# Antibody mutations against a CENP-V/GFA domain-containing protein

The target is a CENP-V/GFA domain-containing protein from the Telluria group: MLKGSCLCGGVVYHADGKVRDASHCYCTMCQKGHGAGAGSYVNVGNAGLTYERGAELVTEFASSEAGRRGFCRVCGSTLYWRSTREPDNIAIALGTLEPEYDGPVQRELYTDTKPAWLPKA

The starting antibody Fv, numbered sequentially along each chain, is the first reference: VH: QITLKESGPTLVKPTQTLTLTCTFSGFSLDDDFVEVSWIRQPPGKALEWLASINQEGHKSYNPSLKSRLTVTKDTSKNQVVLTMTNMDPVDTATYYCARLTSEDTIYWGQGTLVTVSS VL: DIQMTQSPSSLSTSVGDRVTITCRASQDLYKLLAWYQQKPGKAPKLLIYDADKLASGVASRFSGSGSGTDFTFTISSLQPEDVATYFCQQYFTMRLTFGQGTKLEIK

Co-folded model of the target and the binder:
Amino acid sequence: MLKGSCLCGGVVYHADGKVRDASHCYCTMCQKGHGAGAGSYVNVGNAGLTYERGAELVTEFASSEAGRRGFCRVCGSTLYWRSTREPDNIAIALGTLEPEYDGPVQRELYTDTKPAWLPKA
Amino acid sequence: QITLKESGPTLVKPTQTLTLTCTFSGFSLDDDFVEVSWIRQPPGKALEWLASINQEGHKSYNPSLKSRLTVTKDTSKNQVVLTMTNMDPVDTATYYCARLTSEDTIYWGQGTLVTVSS
Amino acid sequence: DIQMTQSPSSLSTSVGDRVTITCRASQDLYKLLAWYQQKPGKAPKLLIYDADKLASGVASRFSGSGSGTDFTFTISSLQPEDVATYFCQQYFTMRLTFGQGTKLEIK
Repeated sequence: MLKGSCLCGGVVYHADGKVRDASHCYCTMCQKGHGAGAGSYVNVGNAGLTYERGAELVTEFASSEAGRRGFCRVCGSTLYWRSTREPDNIAIALGTLEPEYDGPVQRELYTDTKPAWLPKA
Repeated sequence: QITLKESGPTLVKPTQTLTLTCTFSGFSLDDDFVEVSWIRQPPGKALEWLASINQEGHKSYNPSLKSRLTVTKDTSKNQVVLTMTNMDPVDTATYYCARLTSEDTIYWGQGTLVTVSS
Repeated sequence: DIQMTQSPSSLSTSVGDRVTITCRASQDLYKLLAWYQQKPGKAPKLLIYDADKLASGVASRFSGSGSGTDFTFTISSLQPEDVATYFCQQYFTMRLTFGQGTKLEIK
């Protein structure tokens, strides 16, 4: 079971679904959505987030027709990505996990758009 | 639900340019984390990845074939187009388009056999 | 590019025998590898995903194992309908690559 919270602590969640894999995504949507060189996620199957606190603070941005990016409206922390067409997966932002995610990060996605200012592998 | 279908000529002559269209439904190439790939299989041989295009329009090509390949998209038509120049009889193959979802499922088109001969 | 090296390239054996096919990757894939069955004139059919998980509707005589760079596909008891070519395929990156295939025949 994974647990996490936003920067301000107003949103607290857990996820009971099966952990599948983790990734760094370098696509430009993830860069802009996170204000960072990548979006970093763990994919969890078959369940959404269960909110222990602050469900009402979670706002979704429709990044595309099917893409939904959840964040805390108070502090701006990006919490997850999901697809409305692919309901068996939610990608949880690694930086919101407590305790710190300690599993492997297996994939690097869209490396052709990795910013030049990030360290080389 | 998710479907892909290849269309285009089934016979081309050596040196001609092949143009194949992948028409799909159940997703949009403008959606986050969406990428469509072209893969071919010569008769009796291994599958070979050719090219991919993602939602941002970024294109990736098989390095051994890069000079001959172009992939483009028309998101309004739900289409991805592969162009391959200077066809040769060794390029005779079944050509597929495919998509990997965030649920780790790969959806394949039915494939189209393209024969290159005089 | 991630190179996939599959062996053997062909295999002829008897109904009821155990079949083993291996696939080696040029880099660590974790478990992001699939096995496909392909019969002549047909698109590939997914059998195993995430190295060791059976796809829906696939017979239990098929299995997979391994992680990292070395992966194994097994048919526990070969059936006549299993005559096909078998491929491994990685999805660690979006640039999908495939093993060269193993043609399985019954002698």

All structures and effects on binding described here come from computational prediction, not from measurement.

## 1. Heavy-chain Asn54Tyr

How should this mutant rank against the reference in binding the target?

Below it, by prediction. Asn54 rests against target Tyr110, whereas the mutant has no reliable pose. A second aromatic ring may be too bulky here.

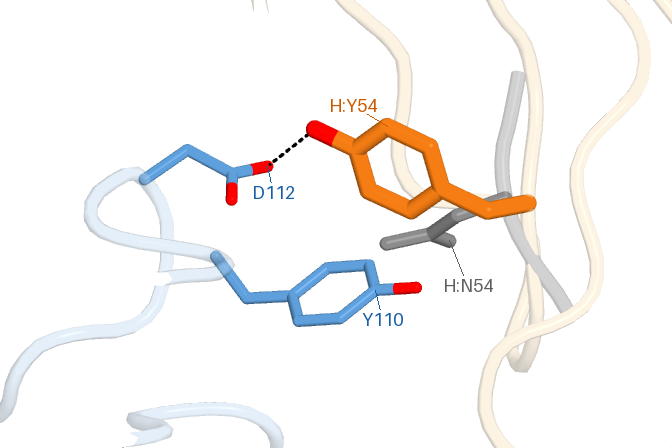
Heavy-chain Asn54Tyr, with the old side chain gray, the new one orange, and target Tyr110 and Asp112 blue. The close-ups each come from a single predicted structure, whose polar contacts are dashed; some don't hold up in repeat predictions, and the text doesn't count them.

## 2. Heavy-chain Asp32Glu/Gln55Trp

With these mutations, would the complex be more or less stable?

Less stable, as modelled. Asp32 hydrogen-bonds to target Ser63, Ser64 and Trp81 and forms a salt bridge with target Arg69, while Gln55 touches target Tyr110. The mutant cannot be placed with confidence. Glutamate may overreach those partners, or tryptophan may crowd its neighbor; the pair does not separate these effects.

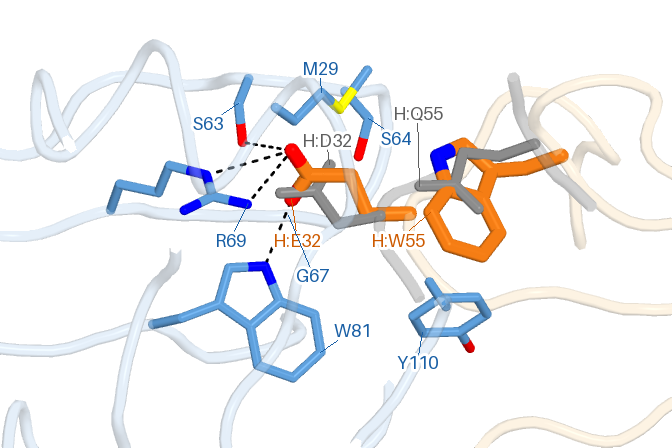
Heavy-chain Asp32Glu/Gln55Trp with target Ser63, Ser64, Arg69, Trp81 and Tyr110.

## 3. Heavy-chain Asp32Ser

Is this mutant worth synthesizing for tighter binding?

No, it is predicted to bind far worse. No dependable pose emerges, but serine is short and neutral, so it probably cannot replace a carboxylate that pairs with target Arg69 while accepting several hydrogen bonds.

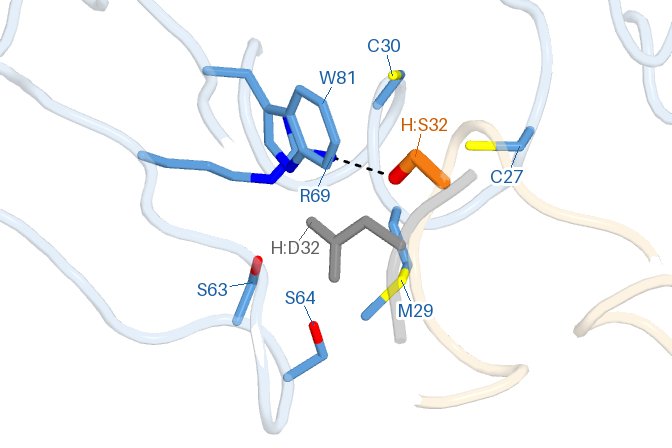
Heavy-chain Asp32Ser with target Met29, Ser63, Ser64, Arg69 and Trp81.

## 4. Light-chain Leu32Asp

Should this mutation leave binding intact, or change it?

Expect a large change for the worse. Leu32 lies against target Arg107. An acid might seem a natural partner, yet the mutant's placement is uncertain. Leucine plausibly supplies nonpolar contact along the arginine that aspartate cannot.

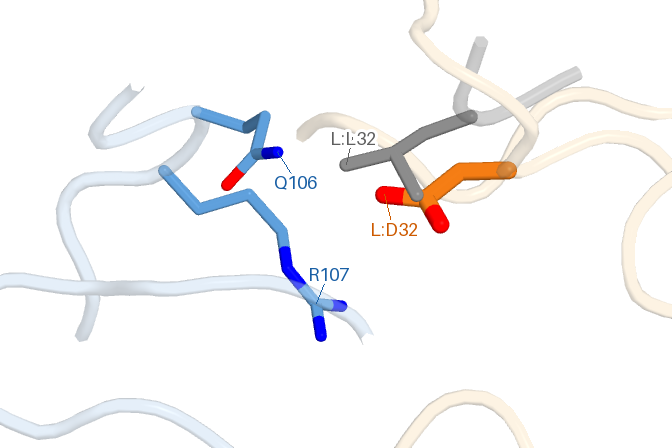
Light-chain Leu32Asp with target Gln106 and Arg107.

## 5. Light-chain Tyr30His

Is binding tighter or looser after this mutation?

Much looser, the prediction says. Tyr30 leans on target Gln106. The smaller, more polar histidine ring may cover it less well, though there is no trustworthy pose to confirm this.

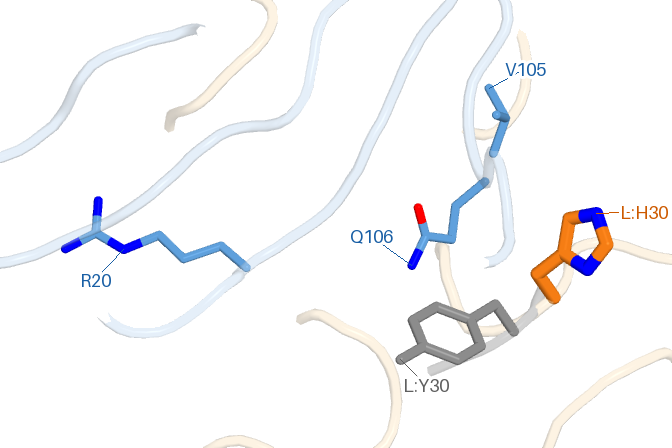
Light-chain Tyr30His with target Arg20, Val105 and Gln106.

## 6. Heavy-chain His58Lys

Would this mutation tighten or loosen the grip on the target?

It is predicted to loosen it greatly. His58 sits against target Asp112. Lysine offers a complementary charge, but the mutant finds no convincing pose, suggesting that the compact ring matters more than a positive charge.

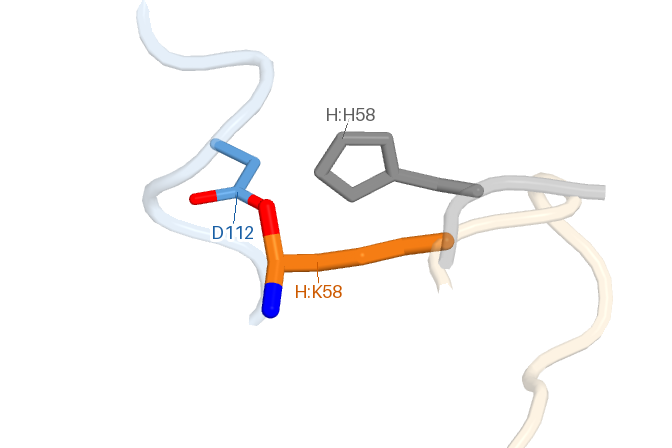
Heavy-chain His58Lys with target Asp112.

## 7. Heavy-chain Asp31Lys

Where should this mutant rank relative to the reference?

Far below it in predicted binding. Asp31 hydrogen-bonds to target Ser64 and the backbone of target Glu65 and Ala66, and pairs with target Arg85. The mutant's contacts are uncertain, but a lysine side chain cannot accept hydrogen bonds and may repel the arginine.

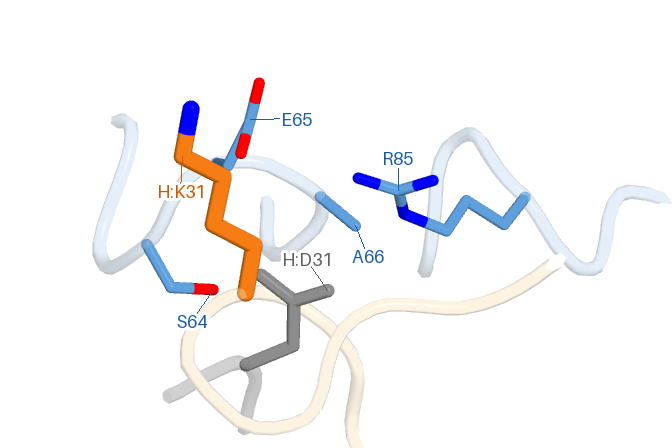
Heavy-chain Asp31Lys, laid onto the reference pose, with target Ser64, Glu65, Ala66 and Arg85.

## 8. Heavy-chain Asp32Ile/Asn54Phe

Would this pair make the complex more or less stable?

Far less stable, by prediction, with no reliable pose. Isoleucine cannot reproduce the polar network of Asp32, and phenylalanine adds bulk beside target Tyr110. Both positions have proved sensitive alone, so either could contribute.

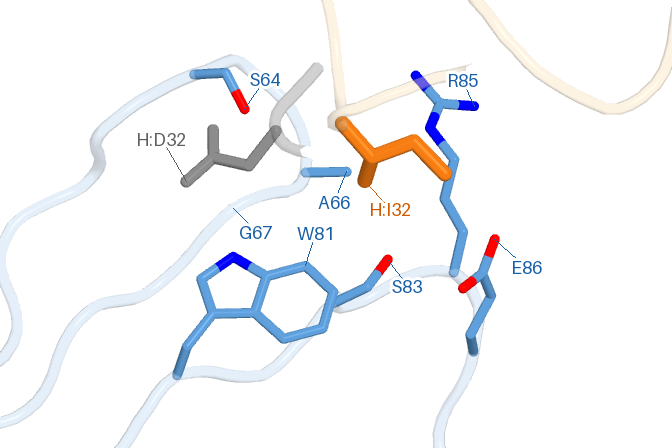
Heavy-chain Asp32Ile, laid onto the reference pose, with target Ser64, Trp81 and Arg85.

## 9. Heavy-chain Glu103Phe/light-chain Phe92Leu

Is this mutant worth making if the goal is tighter binding?

Likely yes: predicted binding improves, and it becomes the reference. Heavy-chain Glu103 lies against target Glu86 and Asp88, acid beside acid; Phe103 instead contacts target Trp81. Light-chain Leu92 keeps the contact with target Gln106.

Elsewhere, heavy-chain Ser102 now reaches target Arg107 and Leu109, while heavy-chain Arg99 loses its salt bridge to target Glu86. Trading repulsion for aromatic packing is a plausible explanation, but neither mutation is tested alone.

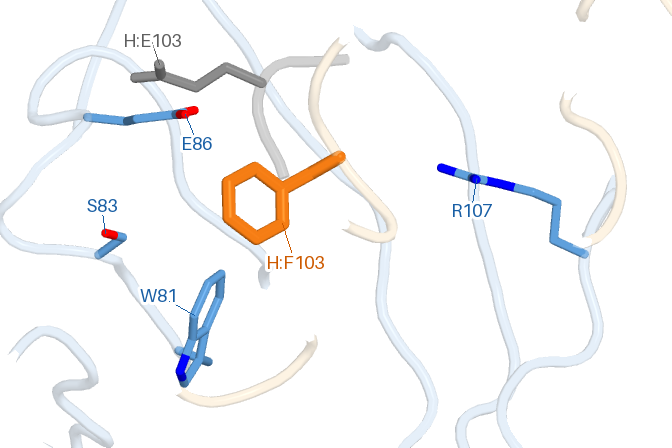
Heavy-chain Glu103Phe, the old binder laid onto the new pose, with target Trp81, Ser83, Glu86 and Arg107.

## 10. Heavy-chain Asp32His

Should binding stay intact with this mutation, or change?

It is expected to change sharply for the worse. The mutant has no dependable pose. Histidine is bulkier and lacks the negative charge, so it probably fits poorly among target Ser63, Ser64 and Arg69.

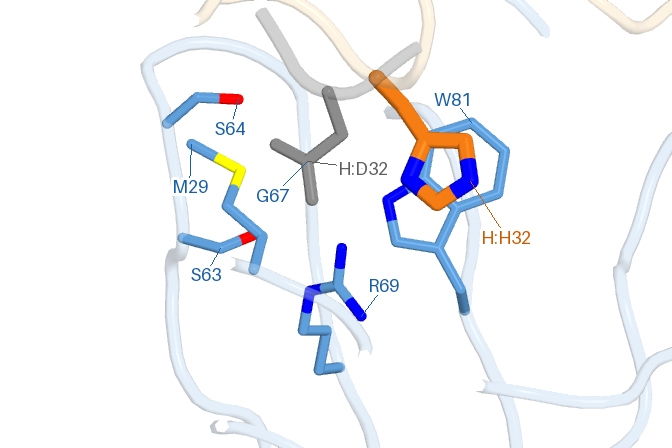
Heavy-chain Asp32His, laid onto the reference pose, with target Ser63, Ser64, Arg69 and Trp81.

## 11. Heavy-chain Ser102Phe

Tighter or looser binding after this mutation?

Much tighter, as computed, and this mutant is the new reference. Ser102 touches target Leu109 and makes a backbone hydrogen bond to target Arg107. Phe102 gives up that bond but nestles among target Tyr41, Trp81, Ala91 and Leu109, apparently filling a hydrophobic pocket. Heavy-chain Thr101 also gains a hydrogen bond to target Glu86, while heavy-chain Asp31 loses its salt bridge to target Arg85.

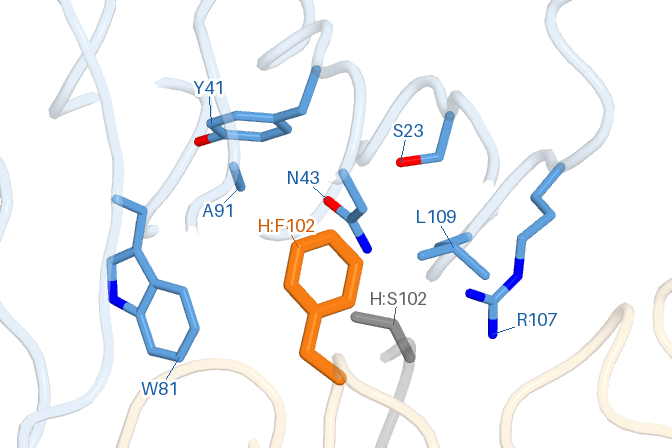
Heavy-chain Ser102Phe with target Tyr41, Trp81, Ala91, Arg107 and Leu109.

## 12. Heavy-chain Gly26Trp/Asn54Ile

Would these mutations tighten or loosen the grip?

Loosen it, according to the prediction. Trp26 retains glycine's backbone hydrogen bond to target Arg85, and Ile54 still touches target Tyr110. The contacts do not explain the decline or show which mutation causes it.

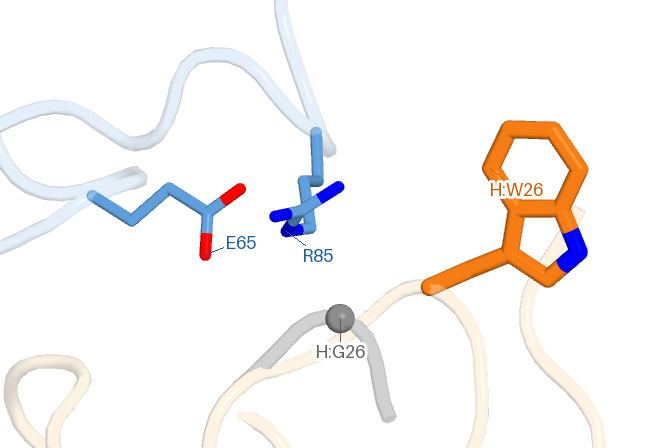
Heavy-chain Gly26Trp with target Glu65 and Arg85.

## 13. Heavy-chain Phe103Leu

How should this mutant rank against the reference?

Far below it in modelled binding. In the reference, Phe103 now contacts target Asn43, Trp81, Glu86, Asn89, Ile90 and Ala91. Of these, leucine keeps only Trp81 and Glu86, alongside a backbone hydrogen bond to target Arg20. Heavy-chain Asp104 also loses its salt bridge to that arginine. The site seems to need a broad ring, beyond simple hydrophobicity.

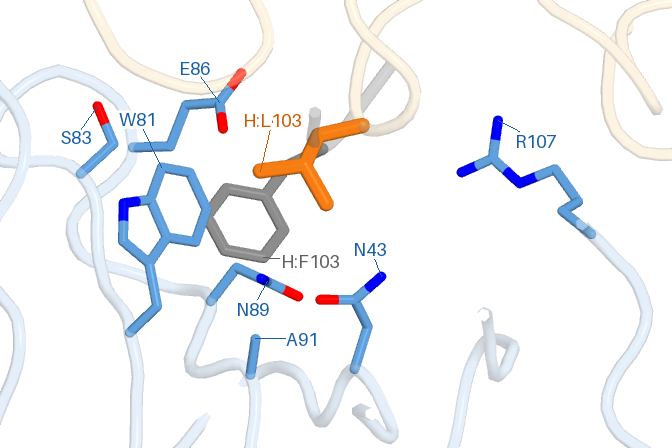
Heavy-chain Phe103Leu with target Asn43, Trp81, Glu86, Asn89 and Ala91.

## 14. Heavy-chain Phe102Ile

If this mutation goes in, is the complex more or less stable?

Much less stable, by prediction. Isoleucine keeps target Trp81 and Leu109 and restores the backbone hydrogen bond to target Arg107, but misses target Tyr41 and Ala91. Like serine, it appears too short to fill the pocket.

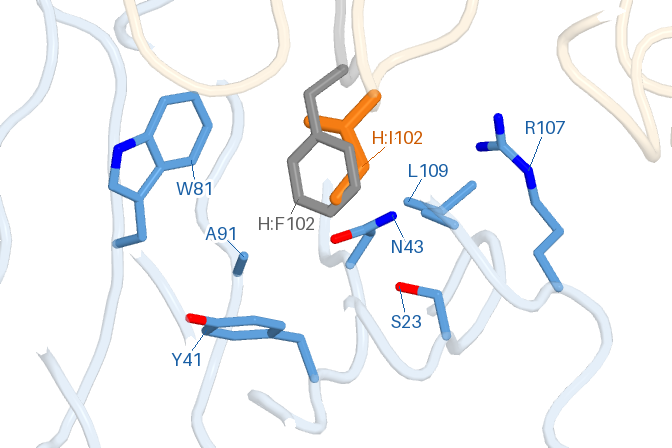
Heavy-chain Phe102Ile with target Tyr41, Trp81, Ala91, Arg107 and Leu109.

## 15. Light-chain Lys53Thr

Is this mutant worth synthesizing for a tighter complex?

Probably yes: it is predicted to bind better and becomes the reference. Lys53 makes no consistent target contact, whereas Thr53 hydrogen-bonds to target Lys18. The two lysines lie close in the starting design, so removing a positive charge may also help.

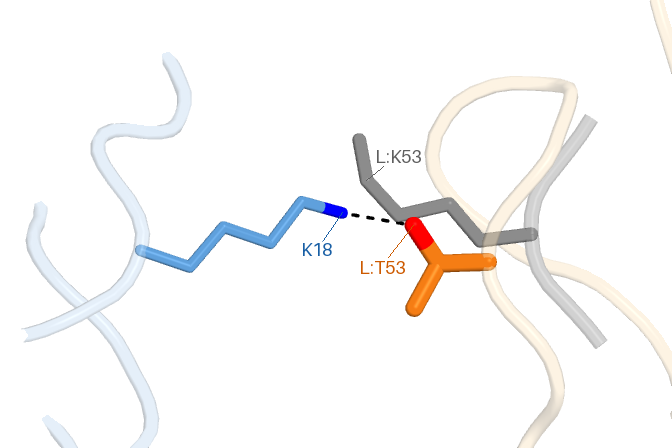
Light-chain Lys53Thr with target Lys18.

## 16. Heavy-chain Asp31Leu/Phe33Leu

Should this pair leave binding intact, or change it?

Expect binding to become far worse. Asp31 rests on target Ser64, which Leu31 only grazes. Phe33 contacts target Cys25, Cys30, Tyr41 and Trp81; Leu33 keeps the tryptophan but otherwise shifts to target Cys27 and Met29. Between them, heavy-chain Asp32 loses its bonds to target Ser63 and Arg69. The pair seems to disturb the whole loop, though neither mutation can be singled out.

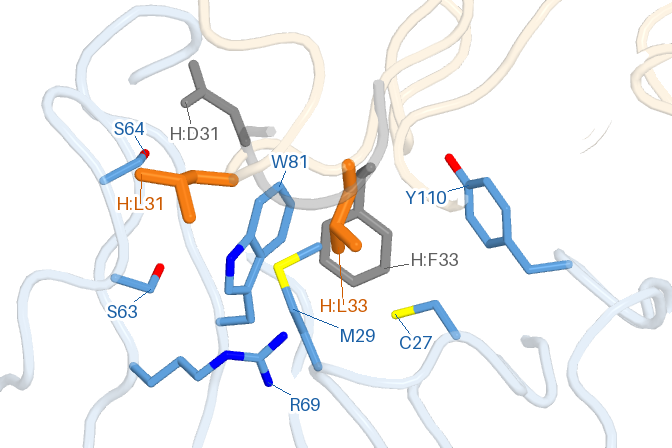
Heavy-chain Asp31Leu/Phe33Leu with target Cys27, Met29, Ser64, Arg69 and Trp81.

## What the target wants from a binder

The best design carries heavy-chain Ser102Phe/Glu103Phe and light-chain Lys53Thr/Phe92Leu. It has a confidently modelled interface and is predicted to bind far better than the start: VH: QITLKESGPTLVKPTQTLTLTCTFSGFSLDDDFVEVSWIRQPPGKALEWLASINQEGHKSYNPSLKSRLTVTKDTSKNQVVLTMTNMDPVDTATYYCARLTFFDTIYWGQGTLVTVSS VL: DIQMTQSPSSLSTSVGDRVTITCRASQDLYKLLAWYQQKPGKAPKLLIYDADTLASGVASRFSGSGSGTDFTFTISSLQPEDVATYFCQQYLTMRLTFGQGTKLEIK

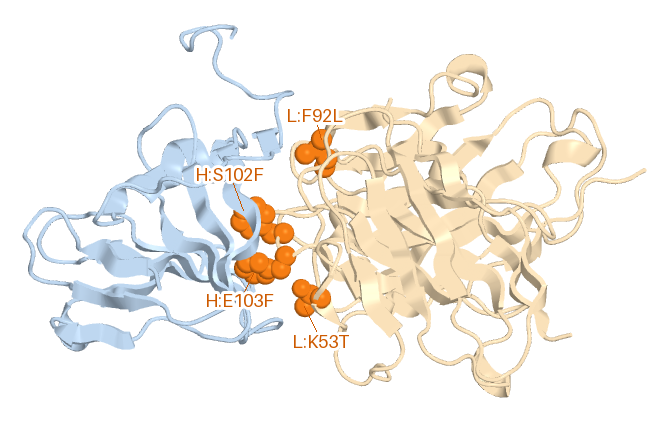
The final complex, with the target pale blue, the binder pale orange and side chains that differ from the start as orange spheres.

The predictions favor phenylalanines at heavy-chain 102 and 103 in CDR-H3, covering the surface around target Trp81. In CDR-H1 they favor aspartate at heavy-chain 32, facing target Ser63, Ser64 and Arg69, flanked by heavy-chain Asp31 and Phe33, although Phe33 is only changed as part of a pair.

Around this core, they favor neutral, hydrogen-bonding threonine at light-chain 53, and keeping light-chain Tyr30 and Leu32 against target Gln106 and Arg107. Compact heavy-chain Asn54 and His58 suit target Tyr110 and Asp112. The separate effect of light-chain Leu92 remains unknown.

They argue against replacing the CDR-H3 rings with smaller aliphatic side chains, altering heavy-chain Asp32, reversing the charge at heavy-chain 31, or adding bulk at heavy-chain 54. They also disfavor giving up a packing contact merely to place an opposite charge beside a charged target residue.